A binder for this site had to cover small hydrophobic patches while accommodating the charged side chains and glycine-rich loops around them. The target was a dinitrogenase iron-molybdenum cofactor biosynthesis protein from Bacteroidota, possibly one domain of it, and the binder was a 74-residue minibinder with three helices. All structures and binding effects here came from prediction, not from laboratory measurement.

Target: MKVLIAAKSEGWDAMVSDRFGRAPGFSVYNTETNKLEWHSNTENLKAEHGVGIQAAQIAASHQAELVITGGNFGPKASEVLQKTGAKLVDYAGDITVKAAIEKFVK

Starting binder and first template: SEEEREEREREEGFGDEVTPQTLINMITNAIIQIRVASARAARGSREAAAEVRRLLRMLRRLAEALIELLRRMQ

Here is the predicted structure of the unmutated complex.
Amino acid sequence: MKVLIAAKSEGWDAMVSDRFGRAPGFSVYNTETNKLEWHSNTENLKAEHGVGIQAAQIAASHQAELVITGGNFGPKASEVLQKTGAKLVDYAGDITVKAAIEKFVK
Amino acid sequence: SEEEREEREREEGFGDEVTPQTLINMITNAIIQIRVASARAARGSREAAAEVRRLLRMLRRLAEALIELLRRMQ
Repeated sequence: MKVLIAAKSEGWDAMVSDRFGRAPGFSVYNTETNKLEWHSNTENLKAEHGVGIQAAQIAASHQAELVITGGNFGPKASEVLQKTGAKLVDYAGDITVKAAIEKFVK
Repeated sequence: SEEEREEREREEGFGDEVTPQTLINMITNAIIQIRVASARAARGSREAAAEVRRLLRMLRRLAEALIELLRRMQ
């Protein structure tokens, strides 16, 4: 299973981001390999619009089946993610990437 | 508040539309990934085989979404 987590920075100890489209990046966890990869989103932060759709496209490009954010998904991000078949976890809270994986992945 | 709503709208892309081109781009990318992963699966990679299955499930949902979007646009 592939899991994408909106995160403030790279690594297991990084905090989950409460913003999805404007997250600094995404940690991508593969339950089959137990590897954590990083996808920087800093270039997309310059966009005036479409960041939610772009972030959802990033999740799809990683084959994310579960997507986690600390706050709300935006309406367009949620729309696209649902069309991919991903399960969405909002309001994960002020926790680390590691804690979010432990809580929601099983 | 109006400021919070405007920030969220700008942040999450309110005013943007999910278009047929959006879905077509995602479908195209999925097909490319399937081709690459299928070659690895044929060489025996269980991870690549799982990747192909995930991509096929996603591709089906994207195709269904595209059909529905086109119906609403008629």

Following E7R and L23P, the complex was predicted to bind far worse. Glu7, in the binder's first helix, had no lasting contact, and Leu23, in the second, grazed the target's Lys83. The candidate could not be placed reliably. Proline may have disrupted the helix, though its effect was not isolated.

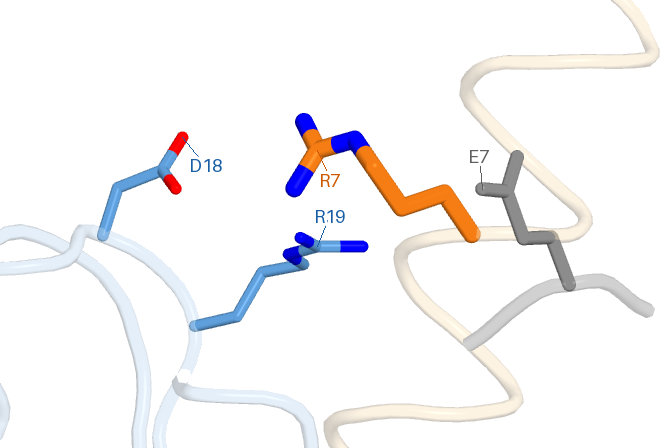
E7R near the target's Asp18 and Arg19, with the old side chain gray, the new one orange and target residues blue. These views use one predicted model apiece and draw its polar contacts as dashes; some don't hold up in repeat predictions, and the text doesn't count them.

With F14W and R57M, predicted recognition deteriorated. The binder's loop residue Phe14 had rested on the target's Pro75, and its third-helix Arg57 had formed a salt bridge with the target's Glu65. Neither replacement kept a contact, and methionine had no charge with which to pair.

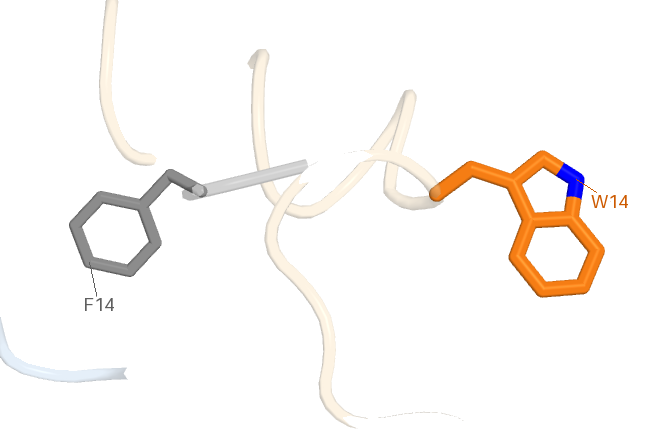
F14W, with the old binder laid onto the new pose and no target residue close enough to draw.

Swapped into the template, E11A and R61N impaired predicted binding. Ala11 gave up the first helix's salt bridge to the target's Arg19. In the third helix, Arg61 had lain along the target's Thr84 and Gly85, whereas the shorter asparagine hydrogen-bonded to the Lys83 backbone, apparently too little compensation. The binder's Arg54 also lost its bridge to the target's Glu32.

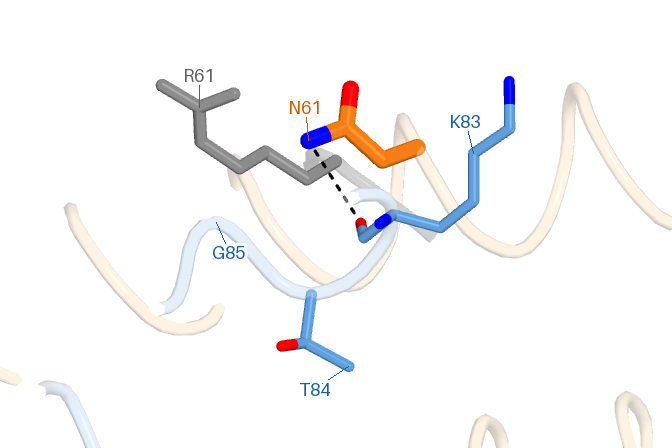
R61N with the target's Lys83, Thr84 and Gly85.

The next substitutions were E2R and N29M, and the computed hold was tighter. Neither new residue, in the first and second helices respectively, touched the target consistently, although Asn29 had brushed its Ser61. The binder's Gln33 and Glu51 even lost hydrogen bonds to the target's Gln63, so contacts did not explain the gain. This candidate became the template.

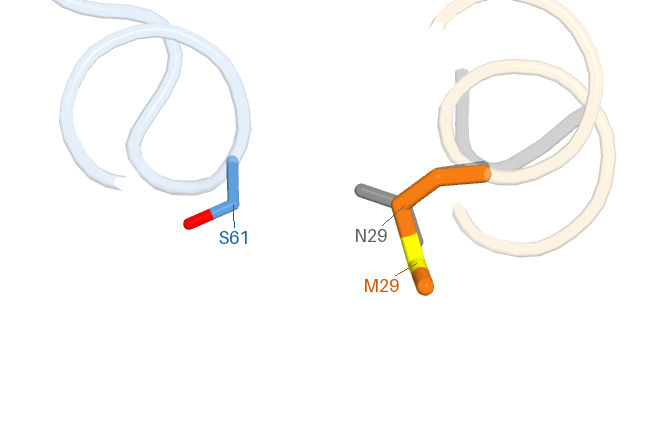
N29M beside the target's Ser61.

After F14V and L23R, modelled binding fell sharply, leaving no dependable pose. In this template, Phe14 skimmed the target's His49 and Leu23 leaned on its Lys83. Arginine would have put like charges together. Since proline had also accompanied a large loss, leucine plausibly suited both the helix and the lysine's hydrocarbon stem.

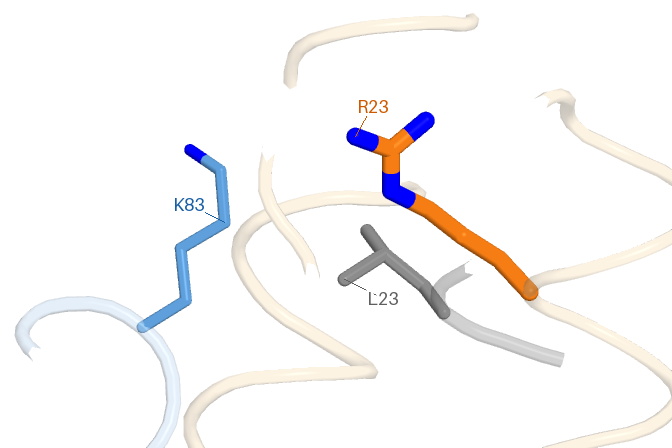
L23R, laid onto the earlier pose, by the target's Lys83.

When D16T and V18H were made, predicted recognition deteriorated greatly, and the pose became uncertain. In the binder's loop, Asp16 had met the target's His49 and hydrogen-bonded to the Gly50 backbone, while Val18 nestled against the target's Ile53, Glu79 and Val80. Threonine removed a charged acceptor, and histidine brought a polar ring to a largely hydrophobic spot. Either could have been responsible.

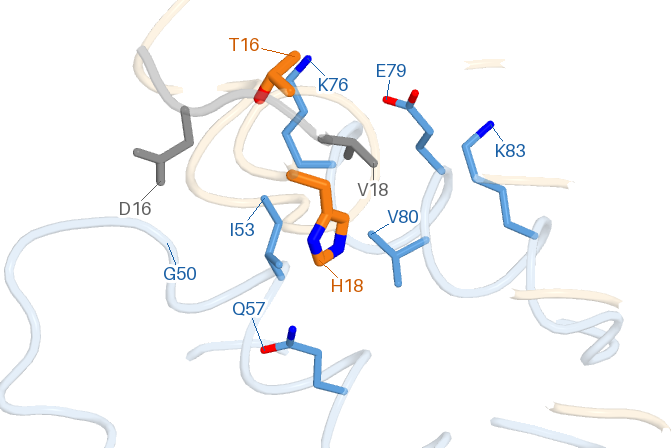
V18H and D16T, laid onto the earlier pose, with target residues including Gly50, Ile53, Glu79 and Val80.

Introducing Q33M and E47D severely impaired computed binding. The second helix's Gln33 had hydrogen-bonded to the target's Ser61 backbone, while methionine could only rest against Ser61 and Gln63. The third helix's Glu47 had grazed the target's Asn30 and Thr33, but aspartate sat near its like-charged Glu32, which lost its bridge to the binder's Arg54. These polar costs seemingly outweighed new packing by the binder's Met29.

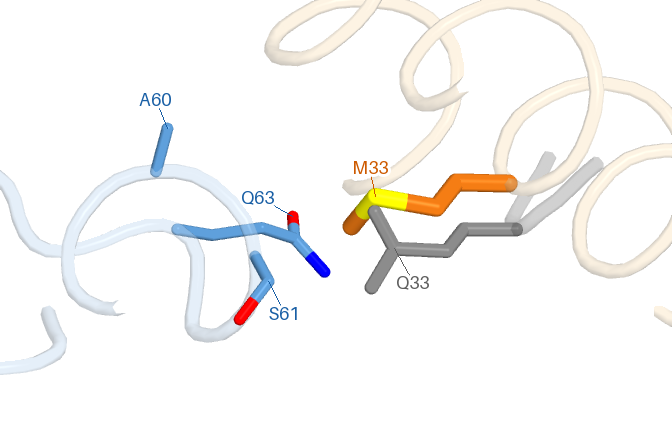
Q33M with the target's Ala60, Ser61 and Gln63.

For E12N and M26I, the predicted hold was much looser. The first helix's Glu12 had lightly touched the target's Asn72, Phe73 and Gly74, and asparagine lost even that. The second helix's Met26 had spanned the target's Gln57 and Val80, but the shorter, branched isoleucine reached only Gln57. The binder's Leu23 also left the target's Lys83, suggesting a poorer fit across this patch.

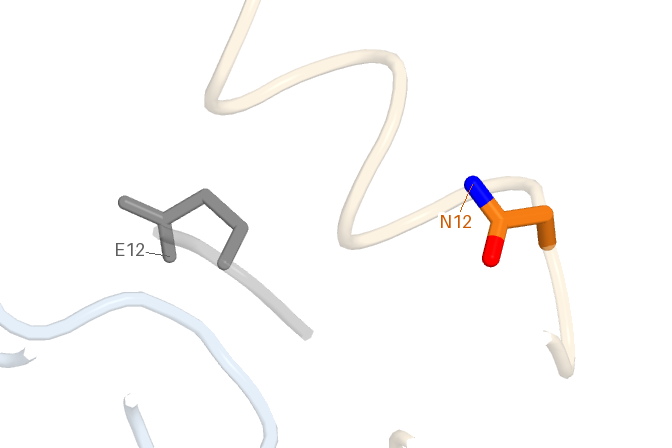
E12N, with the old binder laid onto the new pose and no target residue within drawing range.

Following E17Y and L55I, the complex showed weaker predicted binding. The loop's Glu17 had paired with the target's Lys76, whereas neutral tyrosine merely brushed that lysine and Ile53. Ile55, in the third helix, kept leucine's contact with the target's Gln63, making the lost charge the likelier cause.

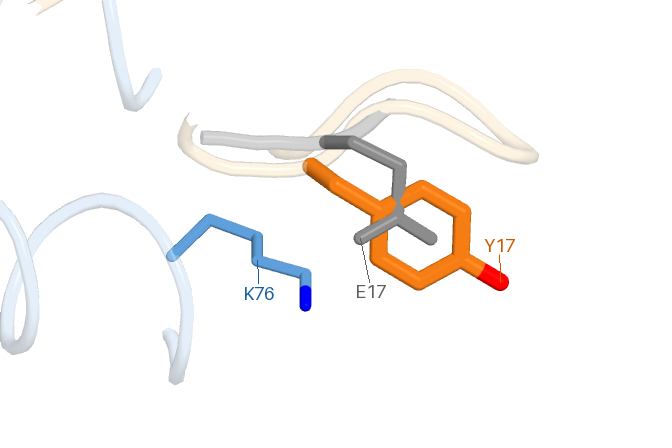
E17Y next to the target's Lys76.

Once E51A and I67G were made, predicted recognition improved. Both lay in the third helix, where position 51 barely met the target's Gln63 before or after, and position 67 stayed out of contact. Nearby, the binder's Glu47 gained a hydrogen bond to the target's Asn30, and its Arg54 gained bonds to the target's Gln63 and Glu65. Removing Glu51 may have freed that arginine, but neither substitution was tested alone. Both entered the template.

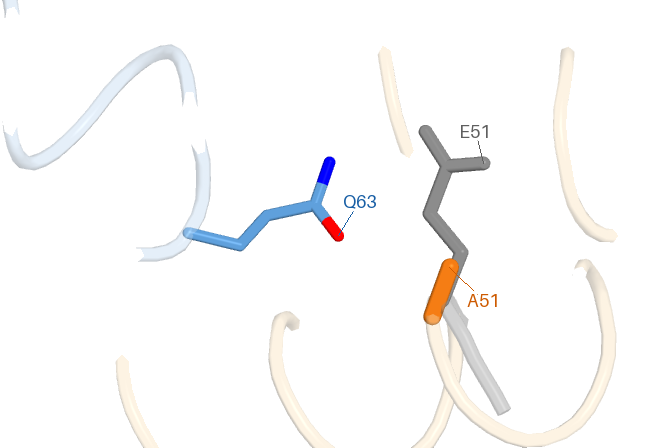
E51A by the target's Gln63.

Placed in this template, V18H and L62W greatly impaired modelled binding, and no trustworthy pose emerged. Val18 had still occupied the target's Ile53, Glu79 and Val80 patch, and the third helix's Leu62 had just reached the target's Lys83 and Thr84. A second large loss with His18 suggested a need for a compact hydrophobe, although tryptophan's bulk could have contributed.

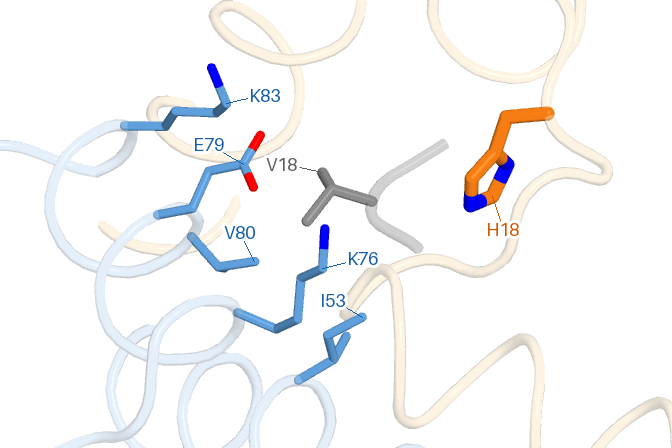
V18H, laid onto the earlier pose, among the target's Ile53, Lys76, Glu79, Val80 and Lys83.

The substitutions E17Y and R61A left the predicted hold far looser, with no credible placement. Glu17 now only grazed the target's Ile53 and Lys76, while the binder's Arg61 still covered the target's Thr84 and Gly85. Alanine, like asparagine earlier, probably lacked the necessary reach.

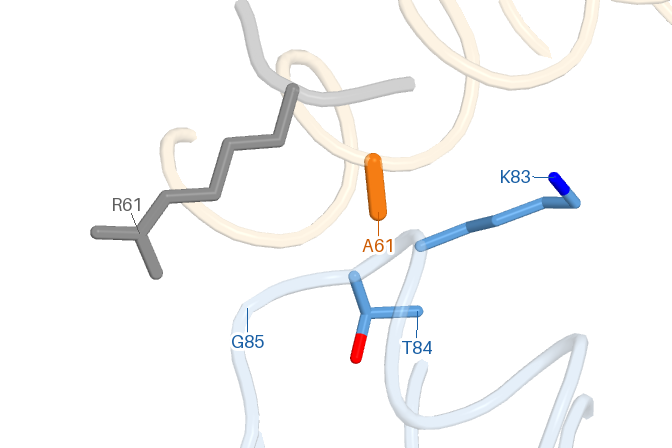
R61A, laid onto the earlier pose, near the target's Lys83, Thr84 and Gly85.

After E17T and M26W, predicted binding dropped steeply, again without a reliable pose. Threonine removed the acid near the target's Lys76, and tryptophan put a rigid ring where methionine had fitted against the target's Gln57 and Val80. Together with the isoleucine result, this hinted that position 26 needed a long, slender chain.

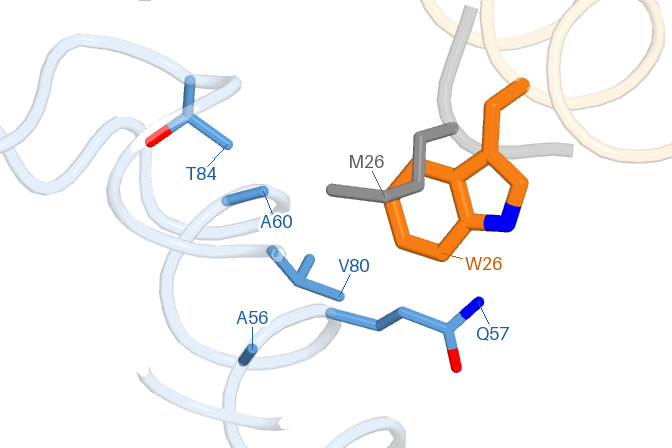
M26W, laid onto the earlier pose, with the target's Ala56, Gln57, Ala60, Val80 and Thr84.

With E9A and D16E, computed recognition improved. Glu9, in the first helix, had made no regular contact, but alanine settled against the target's Asn72. Asp16 had bonded to the target's Gly50 backbone, whereas glutamate lay against the target's Gly50, Gly52, Ile53 and Lys76 and hydrogen-bonded to the backbone of Gly52 and Ile53. Its extra carbon plausibly let the acid reach the start of that helix, where exposed amides favor negative charge.

The pose also shifted, bringing the binder's Arg2 onto the target's Tyr91 and its Arg5 into a salt bridge with the target's Asp18, while Glu47 lost its hydrogen bond. The two substitutions shared the credit and were carried forward.

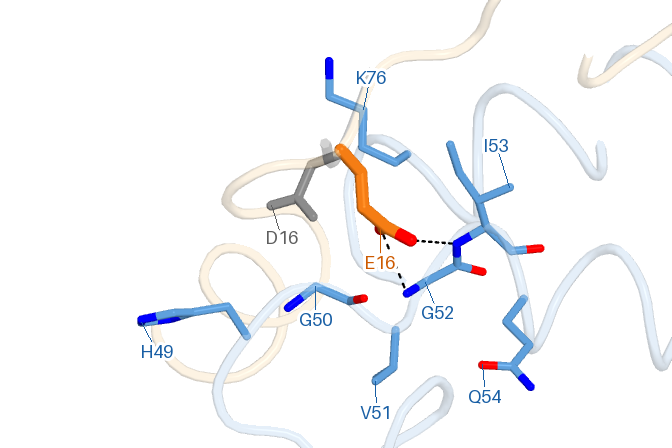
D16E with target residues including Gly50, Gly52, Ile53 and Lys76.

Swapped into the new template, R10Q and E11R impaired predicted binding. In the first helix, Gln10 lost arginine's faint contact with the target's Pro75, and position 11 had no stable partner either way. Elsewhere, the binder's Arg2 left the target's Tyr91, and Glu16 traded its Gly52 backbone bond for one to Gly50, suggesting an indirect effect.

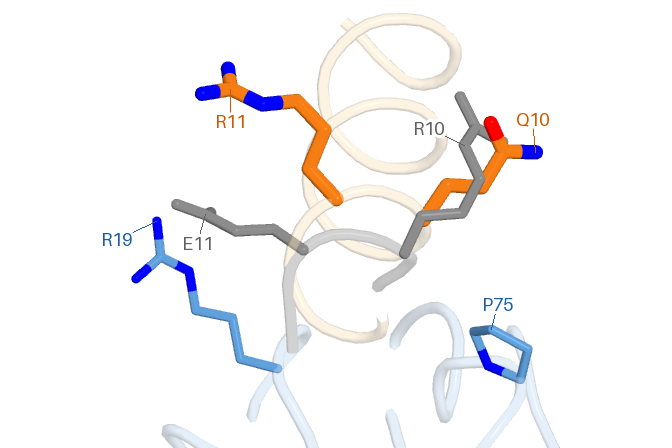
E11R and R10Q near the target's Arg19 and Pro75.

The substitutions were then R2V and E11D, and the modelled hold was looser. Asp11 gained a salt bridge to the target's Arg19, but Val2 lost arginine's contact with Tyr91. The binder's Arg5 also released the target's Asp18, and its Glu6 lost a hydrogen bond to Tyr91. The new bridge apparently could not offset this loosening of the first helix.

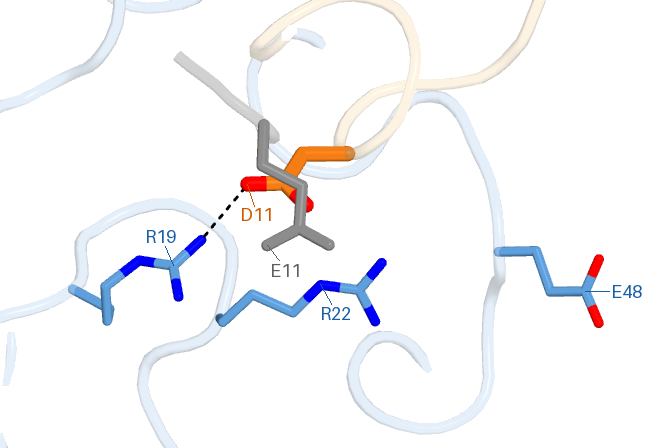
E11D with the target's Arg19, Arg22 and Glu48.

The best design carried E2R, E9A, D16E, N29M, E51A and I67G. It was predicted to bind far better than the start, with a confidently modelled interface.

Final binder: SREEREERAREEGFGEEVTPQTLINMITMAIIQIRVASARAARGSREAAAAVRRLLRMLRRLAEALGELLRRMQ

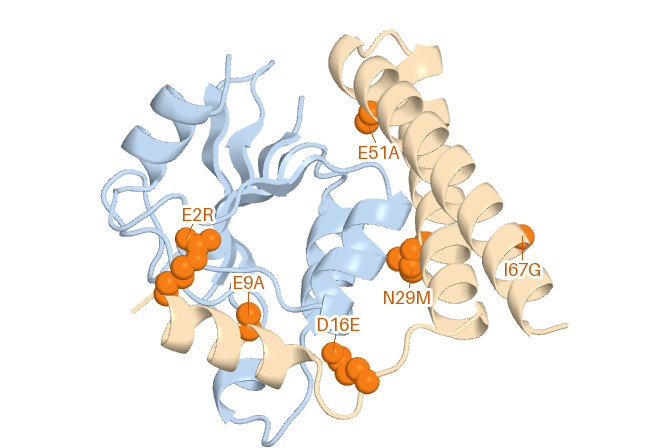
The final complex, with the target pale blue, the binder pale orange and side chains that differ from the start as orange spheres.

The predictions favored a hydrophobic center, with compact Val18 against the target's Ile53 and Val80, flexible Met26 across its Gln57 and Val80, and Leu23 along its Lys83. Acids flanked this patch, with Glu16 at the target's Gly52 and Ile53 backbone and Glu12 at its Arg19, Gly21 and Arg22. The first helix was best served by Arg2 on the target's Tyr91, Arg5 at its Asp18 and small Ala9 against its Asn72. On the other side, the favored design kept Gln33 bonded to the target's Ser61 backbone, and long arginines at binder positions 54, 57 and 61 reaching the target's Glu32, Glu65 and Thr84.

Because substitutions came in pairs, these preferences remained inferences. The predictions argued against histidine at binder position 18, proline or arginine at 23, branched or bulky residues at 26, short ones at 61, an acid beside the target's Glu32, and the replacements tried for the binder's Glu11, Phe14 and Glu17.